Shaping a minibinder against DNA polymerase III subunit chi

The starting design is an 86-residue minibinder modelled against the chi subunit of DNA polymerase III from Pseudomonadota. Every structure and outcome here is a computed prediction, untested by experiment.

Target sequence: MTASQISFYILSPQKKQLAFVCQLISTVLTKSEDSIIVVAASELLPSLDDRLWSLSDVAFIPHQIIQQLDAFHHQKLPASVVLTDNIELVTQFDGIVINLTNEAIVDTQASRLLEVIDAAPEQVESGRHKYRVYQAQLQALATISPPAIQVFQIP

Starting design: SEEERAKRLAEEVLAELKKEGASFKYRWFRELDPETGKLVYKAKVEFEDVEDARKFKELLKEAFSKAALPPGLIKIYMRIVPSSSQ

The two are predicted to dock like this:
């Protein structure tokens, strides 16, 4: 079961993905006390860590890389931002999830799911696939009309 | 200057946390902030425990309010790096 509130952020080719993610994290945490899990490929984690450690938008926001489910459950309170390549962390997580991977997140308790789609052709194609997966899941839960997935074009 | 007062205040809050048992490493550096055109004190702080990072953030906010210091005088980046398995 996926989150009931899903938003897609479609980046223009000129937009720096990781800088946008940091801006998004800052905006979300201004409006919410929830923690954020950012799910990304293992190869992207060092770059995400570096940006969360240097960009002005994310000053005063504690972050941590956690890749193991038992390490995540060992903490009583997670950092405001958790970076992971392990999708299992989101299964029982009820906060906000930002997905940077090419895979749909179909098993989560997240209150909000935020999809960030880079202009790279692989991400555009996987983004369309993820949209169709989420649309089908939300439609199956509705009897009259499916909830809308929000789509934002980022210039 | 207000920037120097802000830096000293942050160091006082860190010192208080250390007395209470917090484990962290930090260093200051100074960079030109492209938004204001001014040199800004920045710190990178690594905490072993998330709760200490939260306490620091709360105590610093209270300290700046009491000192009537405007926000944005310094930038502090926080990362959690446990020294042992958690």
């Amino acid at each position: 079961m996926t989150a009931s509130q899903i938003s897609f952020y479609i980046l223009s080719p000129q937009k720096k993905q990781l800088a946008f993610v940091c801006q998004l994290i800052s905006t979300v945490l201004t409006k919410s006390e929830d923690s954020i899990i950012v799910v990304a490929a293992s190869e992207l984690l060092p770059s995400l860590d570096d940006r969360l450690w240097s960009l002005s938008d994310v000053a005063f926001i504690p972050h941590q890389i956690i890749q193991q489910l038992d390490a995540f459950h060992h903490q009583k309170l997670p950092a405001s931002v958790v970076l992971t390549d392990n999708i299992e962390l989101v299964t029982q997580f009820d906060g906000i999830v930002i997905n940077l991977t090419n895979e749909a997140i179909v098993d989560t308790q997240a209150s909000r799911l935020l999809e960030v789609i880079d202009a790279a052709p692989e991400q555009v194609e996987s983004g369309r696939h993820k949209y169709r997966v989420y649309q089908a899941q939300l439609q199956a839960l509705a009897t009259i009309s499916p909830p809308a997935i929000q789509v934002f074009q980022i210039p | 200057s207000e920037e120097e007062r802000a830096k000293r205040l942050a160091e006082e809050v860190l010192a208080e946390l250390k007395k209470e048992g917090a484990s962290f490493k930090y260093r200051w550096f100074r960079e030109l902030d492209p938004e204001t055109g001014k040199l800004v004190y920045k710190a990178k702080v690594e905490f072993e425990d998330v709760e200490d990072a939260r306490k620091f953030k709360e105590l610093l906010k209270e300290a700046f309010s009491k000192a009537a210091l405007p926000p944005g005088l310094i930038k502090i980046y926080m990362r959690i790096v446990p020294s042992s398995s958690q």

The binder's third strand runs along the target, pairing backbone to backbone with target F60 and H63. Its second strand lies against target W53, and its second helix meets target F60, P62, P78 and A79. Each trial mutates the incumbent, the best design so far. Mutated positions always belong to the binder.

Trial 1 changes K to A at position 44, E to V at 46 and Q to P at 86. K44 and E46, in the second strand, rest on target W53, while the terminal Q86 has no steady contact. Is the variant predicted to hold the target as well as before? No, far less well, and it finds no reliable binding pose. The shorter side chains may leave the tryptophan ring poorly covered.

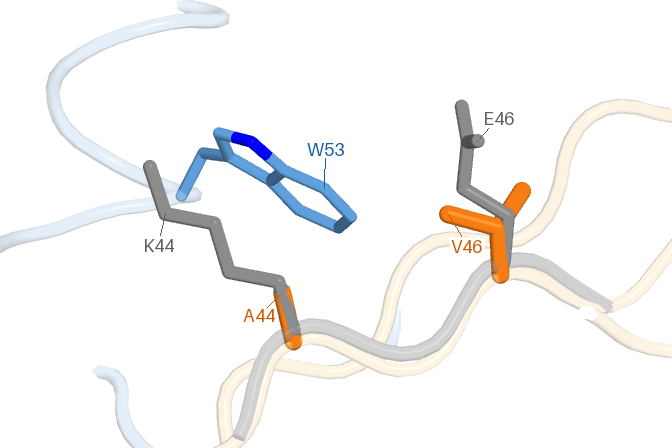
K to A at 44 and E to V at 46, overlaid on the earlier pose near target W53, with old side chains gray, new ones orange and target residues blue. Dashes in these pictures mark polar contacts in a single prediction; only those that persist from model to model count as bonds in the text.

Trial 2 changes K to I at position 44, on target W53, and R to I at 54, a second-helix residue that hydrogen-bonds to the backbone of target P78. How does it stack up against the incumbent on predicted binding? Far behind, with no dependable placement. Isoleucine is branched and shorter than either residue, so it may fail to reach at one site or both.

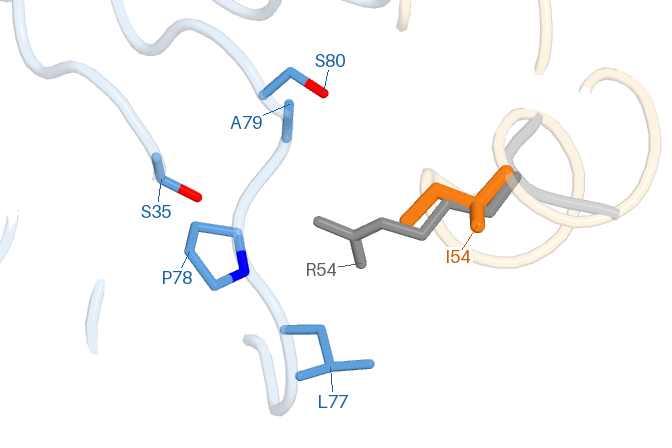
R to I at 54, overlaid on the earlier pose near target L77, P78, A79 and S80.

Trial 3 changes V to I at position 45, E to I at 46 and I to M at 80. V45 grazes target W53 and E46 lies against it. I80, in the third strand, pairs with target H63 and touches Q64. Do these mutations strengthen modelled binding? No, it gets much weaker, and the pose is uncertain. Methionine keeps the backbone groups needed for pairing, so side-chain fit is a likelier problem.

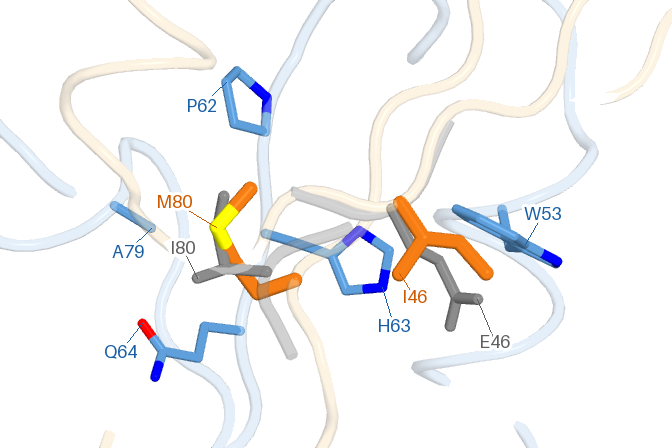
I to M at 80 and E to I at 46, overlaid on the earlier pose near target W53, H63 and Q64.

Trial 4 changes Y to H at position 77, R to E at 79 and Q to F at the free terminal position 86. Y77 sits against target W53, S54, L55 and A59 and hydrogen-bonds to the S54 backbone. R79 forms a salt bridge with target D49 and touches W53 and H63. Is the set harmful or helpful in the model? Very harmful, apparently, as no convincing complex forms. Glutamate would face a like charge in D49, and histidine offers a smaller, more polar ring. Either could contribute.

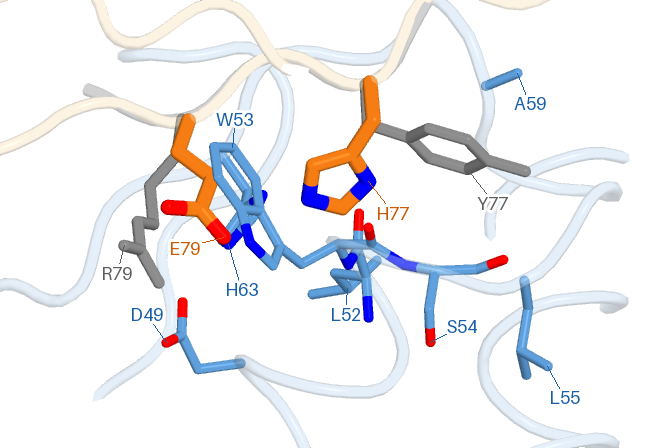
Y to H at 77 and R to E at 79, overlaid on the earlier pose near target D49, W53, L55 and A59.

Trial 5 changes V to E at position 45, R to G at 54, Y to H at 77 and Q to E at 86. The first three old residues touch target W53, P78 and the W53 to A59 stretch, respectively. Does the variant lose predicted affinity? Yes, a great deal, and its placement is unresolved. Histidine at 77 is again a suspect, but glycine can also loosen a helix, and glutamate favors a strand less than valine does.

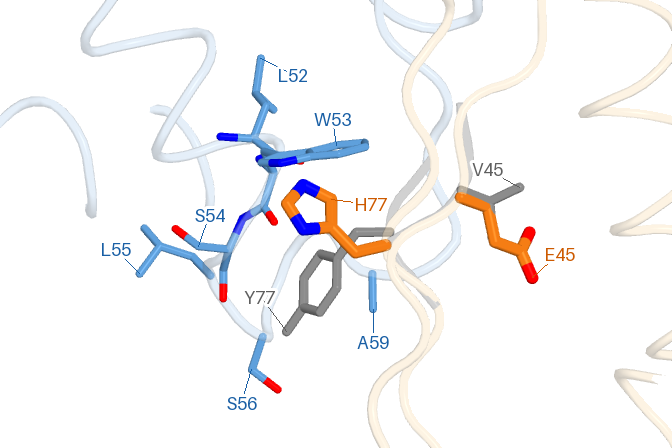
Y to H at 77 and V to E at 45, overlaid on the earlier pose near target W53, S54, L55 and A59.

Trial 6 changes V to I at position 45, L to G at 60 and I to L at 80. V45 brushes target W53, the helical L60 brushes target F60, and I80 lies along target H63 and Q64. Is this expected to enhance or reduce affinity? To reduce it sharply, with no trustworthy pose. Two mutations are conservative, which casts suspicion on glycine in the helix, though the unsuccessful third trial also altered 45 and 80.

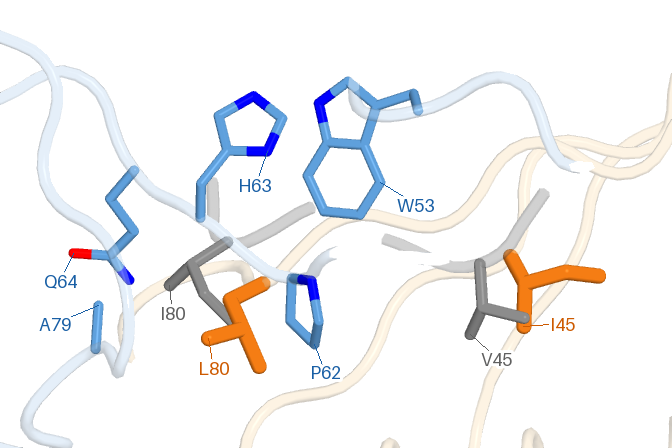
I to L at 80 and V to I at 45, near target W53, H63 and Q64.

Trial 7 changes K to W at position 44, against target W53, and I to S at 80, against target Q64. Does the modelled grip remain as good? No, it is far poorer, and the binder has no clear seat. Tryptophan may crowd its neighbors, while serine gives up a nonpolar side chain well suited to a strand.

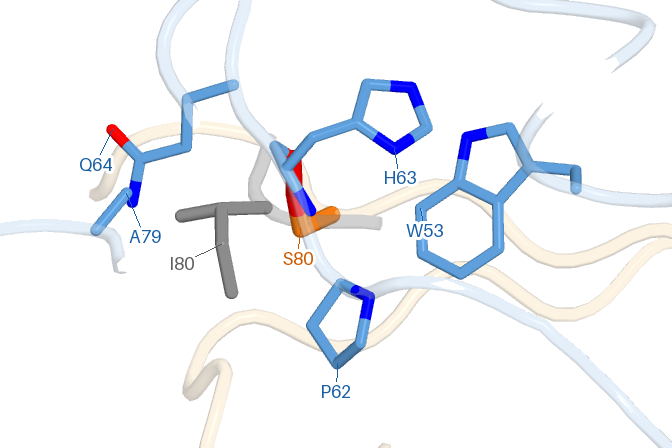
I to S at 80, near target P62, H63 and Q64.

Trial 8 changes P to E at position 34, a loop site without steady target contact, and Y to F at 77, whose ring meets target W53, S54, L55 and A59 and whose hydroxyl bonds to S54. Where does the variant stand on predicted binding? Ahead, and both mutations enter the incumbent. F77 loses the hydrogen bond but keeps the packing and adds target S56. Binder D33 now hydrogen-bonds to S56, and binder E35 and K75 lean on it. The ring seems to matter more than the hydroxyl, although E34, itself still out of contact, may help by reshaping its loop.

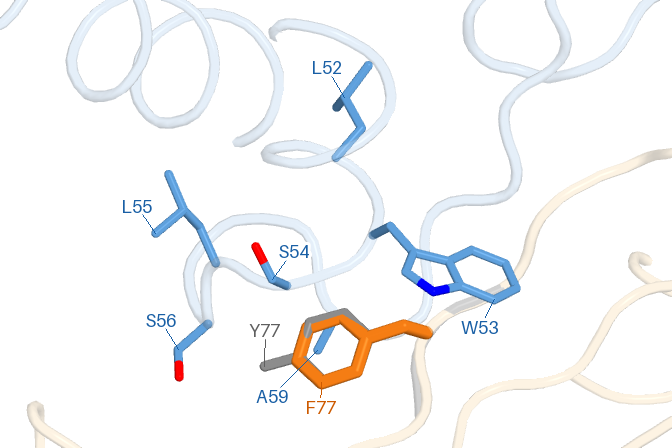
Y to F at 77, near target W53, S54, L55, S56 and A59.

Trial 9 changes K to R at position 44, A to Q at 53, L to V at 60 and I to L at 76. K44 touches target W53, and A53 touches target P62. L60 and I76 both rest on target F60, with which I76 also pairs its backbone. Is binding predicted to strengthen? No, it weakens greatly, leaving no credible pose. Glutamine may not fit where alanine meets the proline, but the other mutations cannot be excluded.

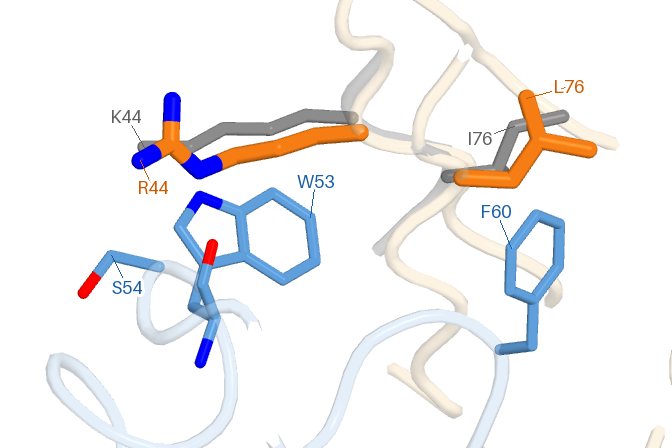
I to L at 76 and K to R at 44, overlaid on the earlier pose near target W53 and F60.

Trial 10 changes E to V at position 35, R to M at 54, K to A at 57 and I to P at 76. E35 touches target S56 near the like-charged D57, and R54 meets target L77 and P78. K57 and I76 each lie on target F60 and hydrogen-bond to its backbone. Are the mutations predicted to harm or help? To harm, severely, and the complex is poorly defined. Proline is a natural suspect, since it lacks the amide hydrogen used in strand pairing.

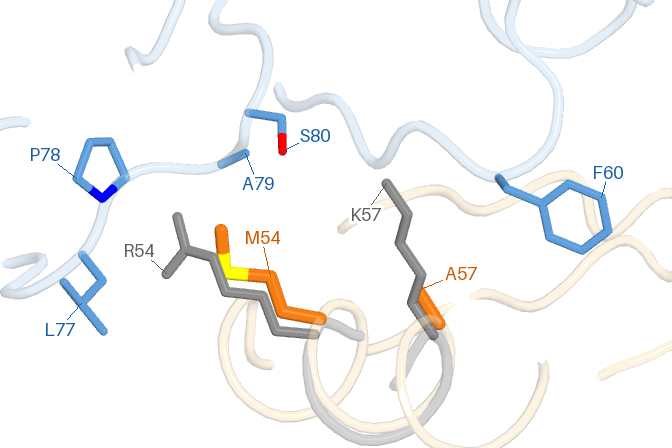
R to M at 54 and K to A at 57, overlaid on the earlier pose near target F60, L77 and P78.

Trial 11 changes E to L at position 51, R to M at 54 and I to Y at 80. E51 skims target L77, R54 contacts L77 and P78, and I80 runs beside target H63 and Q64. Is modelled affinity lost? Yes, heavily, with no secure pose. Tyrosine may be too bulky at 80, where a pattern suggests that isoleucine's particular shape matters.

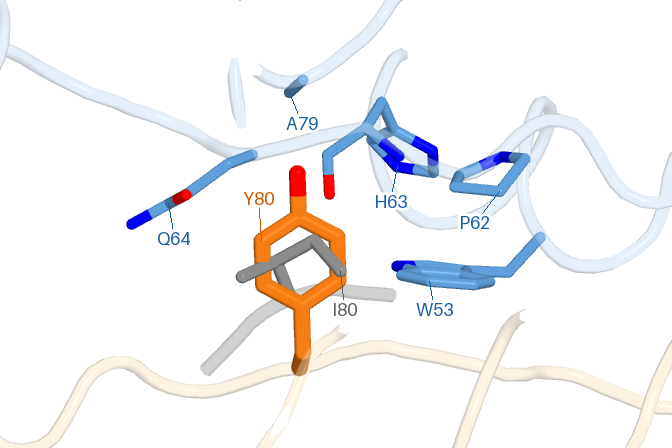
I to Y at 80, near target P62, H63 and Q64.

Trial 12 changes R to I at position 54, beside target L77 and P78, and P to Y at 82, a loop residue resting on target Q64. Is the pair expected to raise or lower affinity? To lower it greatly, and no firm placement emerges. Isoleucine may suit this helix position poorly, or losing proline may slacken the end of the pairing strand.

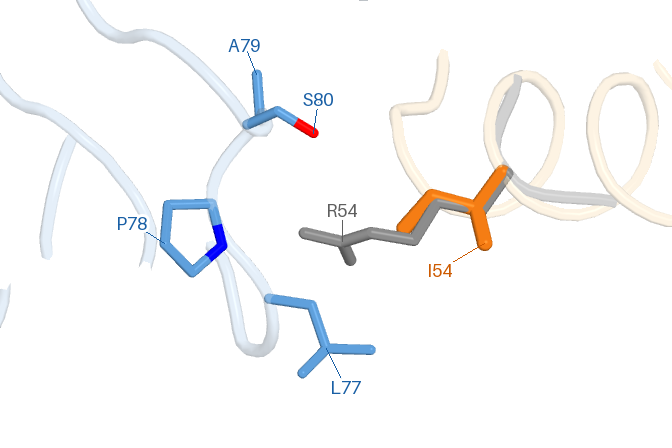
R to I at 54, overlaid on the earlier pose near target L77, P78 and A79.

Trial 13 changes D to N at position 33, F to I at 77, I to V at 80 and P to E at 82. D33 hydrogen-bonds to target S56, F77 covers target W53 through S56 and A59, and I80 and P82 touch target Q64. Does the predicted hold survive intact? No, it is much weaker, and the pose is in doubt. Isoleucine probably cannot replace the broad ring at 77, though all four mutations alter contacting residues.

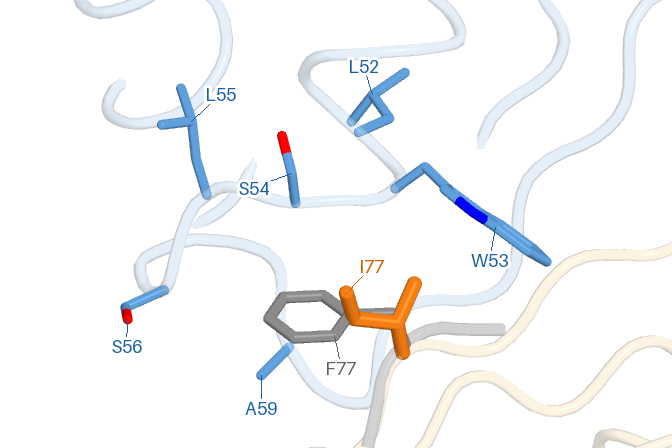
F to I at 77, overlaid on the earlier pose near target W53, L55, S56 and A59.

Trial 14 changes E to K at position 35, P to L at 71 and K to Q at 75. E35 touches target S56 close to D57, and the loop residue P71 has no steady contact. K75 lies on target S56 and A59 and hydrogen-bonds to S56. How does predicted binding compare with the incumbent's? It comes out ahead, and all three mutations are kept. K35 forms a salt bridge with target D57, L71 reaches target F60, and Q75 retains the packing without the hydrogen bond. Turning repulsion into attraction and adding nonpolar cover could both help.

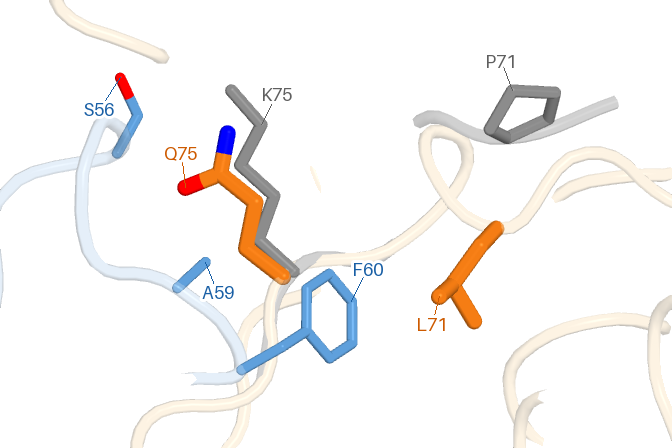
K to Q at 75 and P to L at 71, near target S56, A59 and F60.

Trial 15 changes K to R at position 19, R to M at 54, L to V at 60 and V to P at 81. K19 and V81 have no steady contact, R54 meets target L77 and P78, and L60 rests on target F60. Does this strengthen modelled binding? Yes, and all four carry forward. M54 trades the P78 hydrogen bond for packing among target P62, L77 and A79, a nonpolar patch that plausibly suits it. V60 still touches target F60, the P81 backbone bonds to target Q64, and R19 stays out of contact.

Binder K57 exchanges its bond to target F60 for one to S80 and touches P62. Binder E46 leaves target W53, and binder E58 nears the like-charged target E33. M54 and V60 both appeared in earlier losing variants, a reminder that a group's result cannot be assigned to each member.

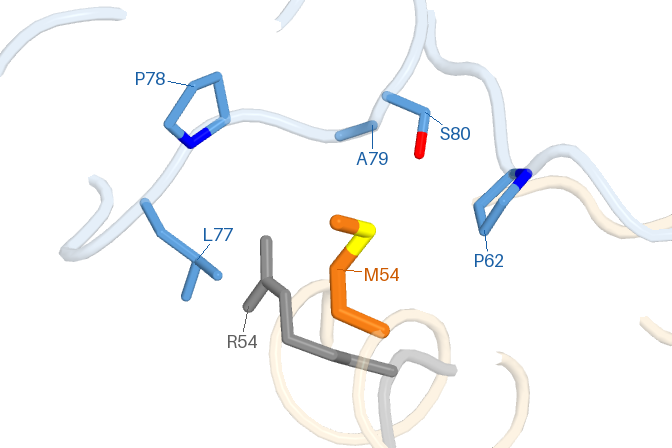
R to M at 54, near target P62, L77, P78, A79 and S80.

The overall best design combines trials 8, 14 and 15. It has a confidently modelled interface and is predicted to bind far better than the start.

Final design: SEEERAKRLAEEVLAELKREGASFKYRWFRELDEKTGKLVYKAKVEFEDVEDAMKFKELVKEAFSKAALPLGLIQIFMRIPPSSSQ

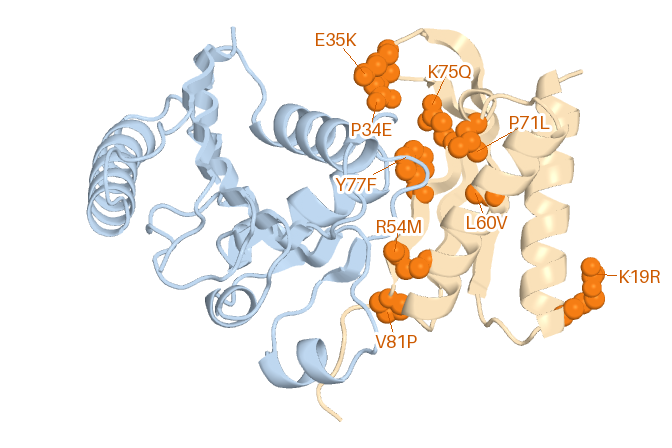
The whole final complex, with the target pale blue, the binder pale orange and side chains that differ from the start as orange spheres.

The predictions favor a binder whose strand pairs with target F60 and H63 through I76, M78 and I80, continuing along target Q64 and I65. They favor phenylalanine at 77 against the target's W53 to A59 loop, and positive side chains at 79 and 35 facing target D49 and D57. Nonpolar residues at binder 60, 71, 74, 76 and 78 surround target F60, while binder A53 and M54 meet target P62, with M54 also reaching L77 and A79.

Every variant that replaces binder K44 or I80 fares far worse, as do those with histidine or isoleucine at 77, glutamate at 79, glycine in the second helix or proline at 76. None of these mutations is tested alone, so they are best treated as risks to avoid, with the paired strand and the cover over target W53 preserved.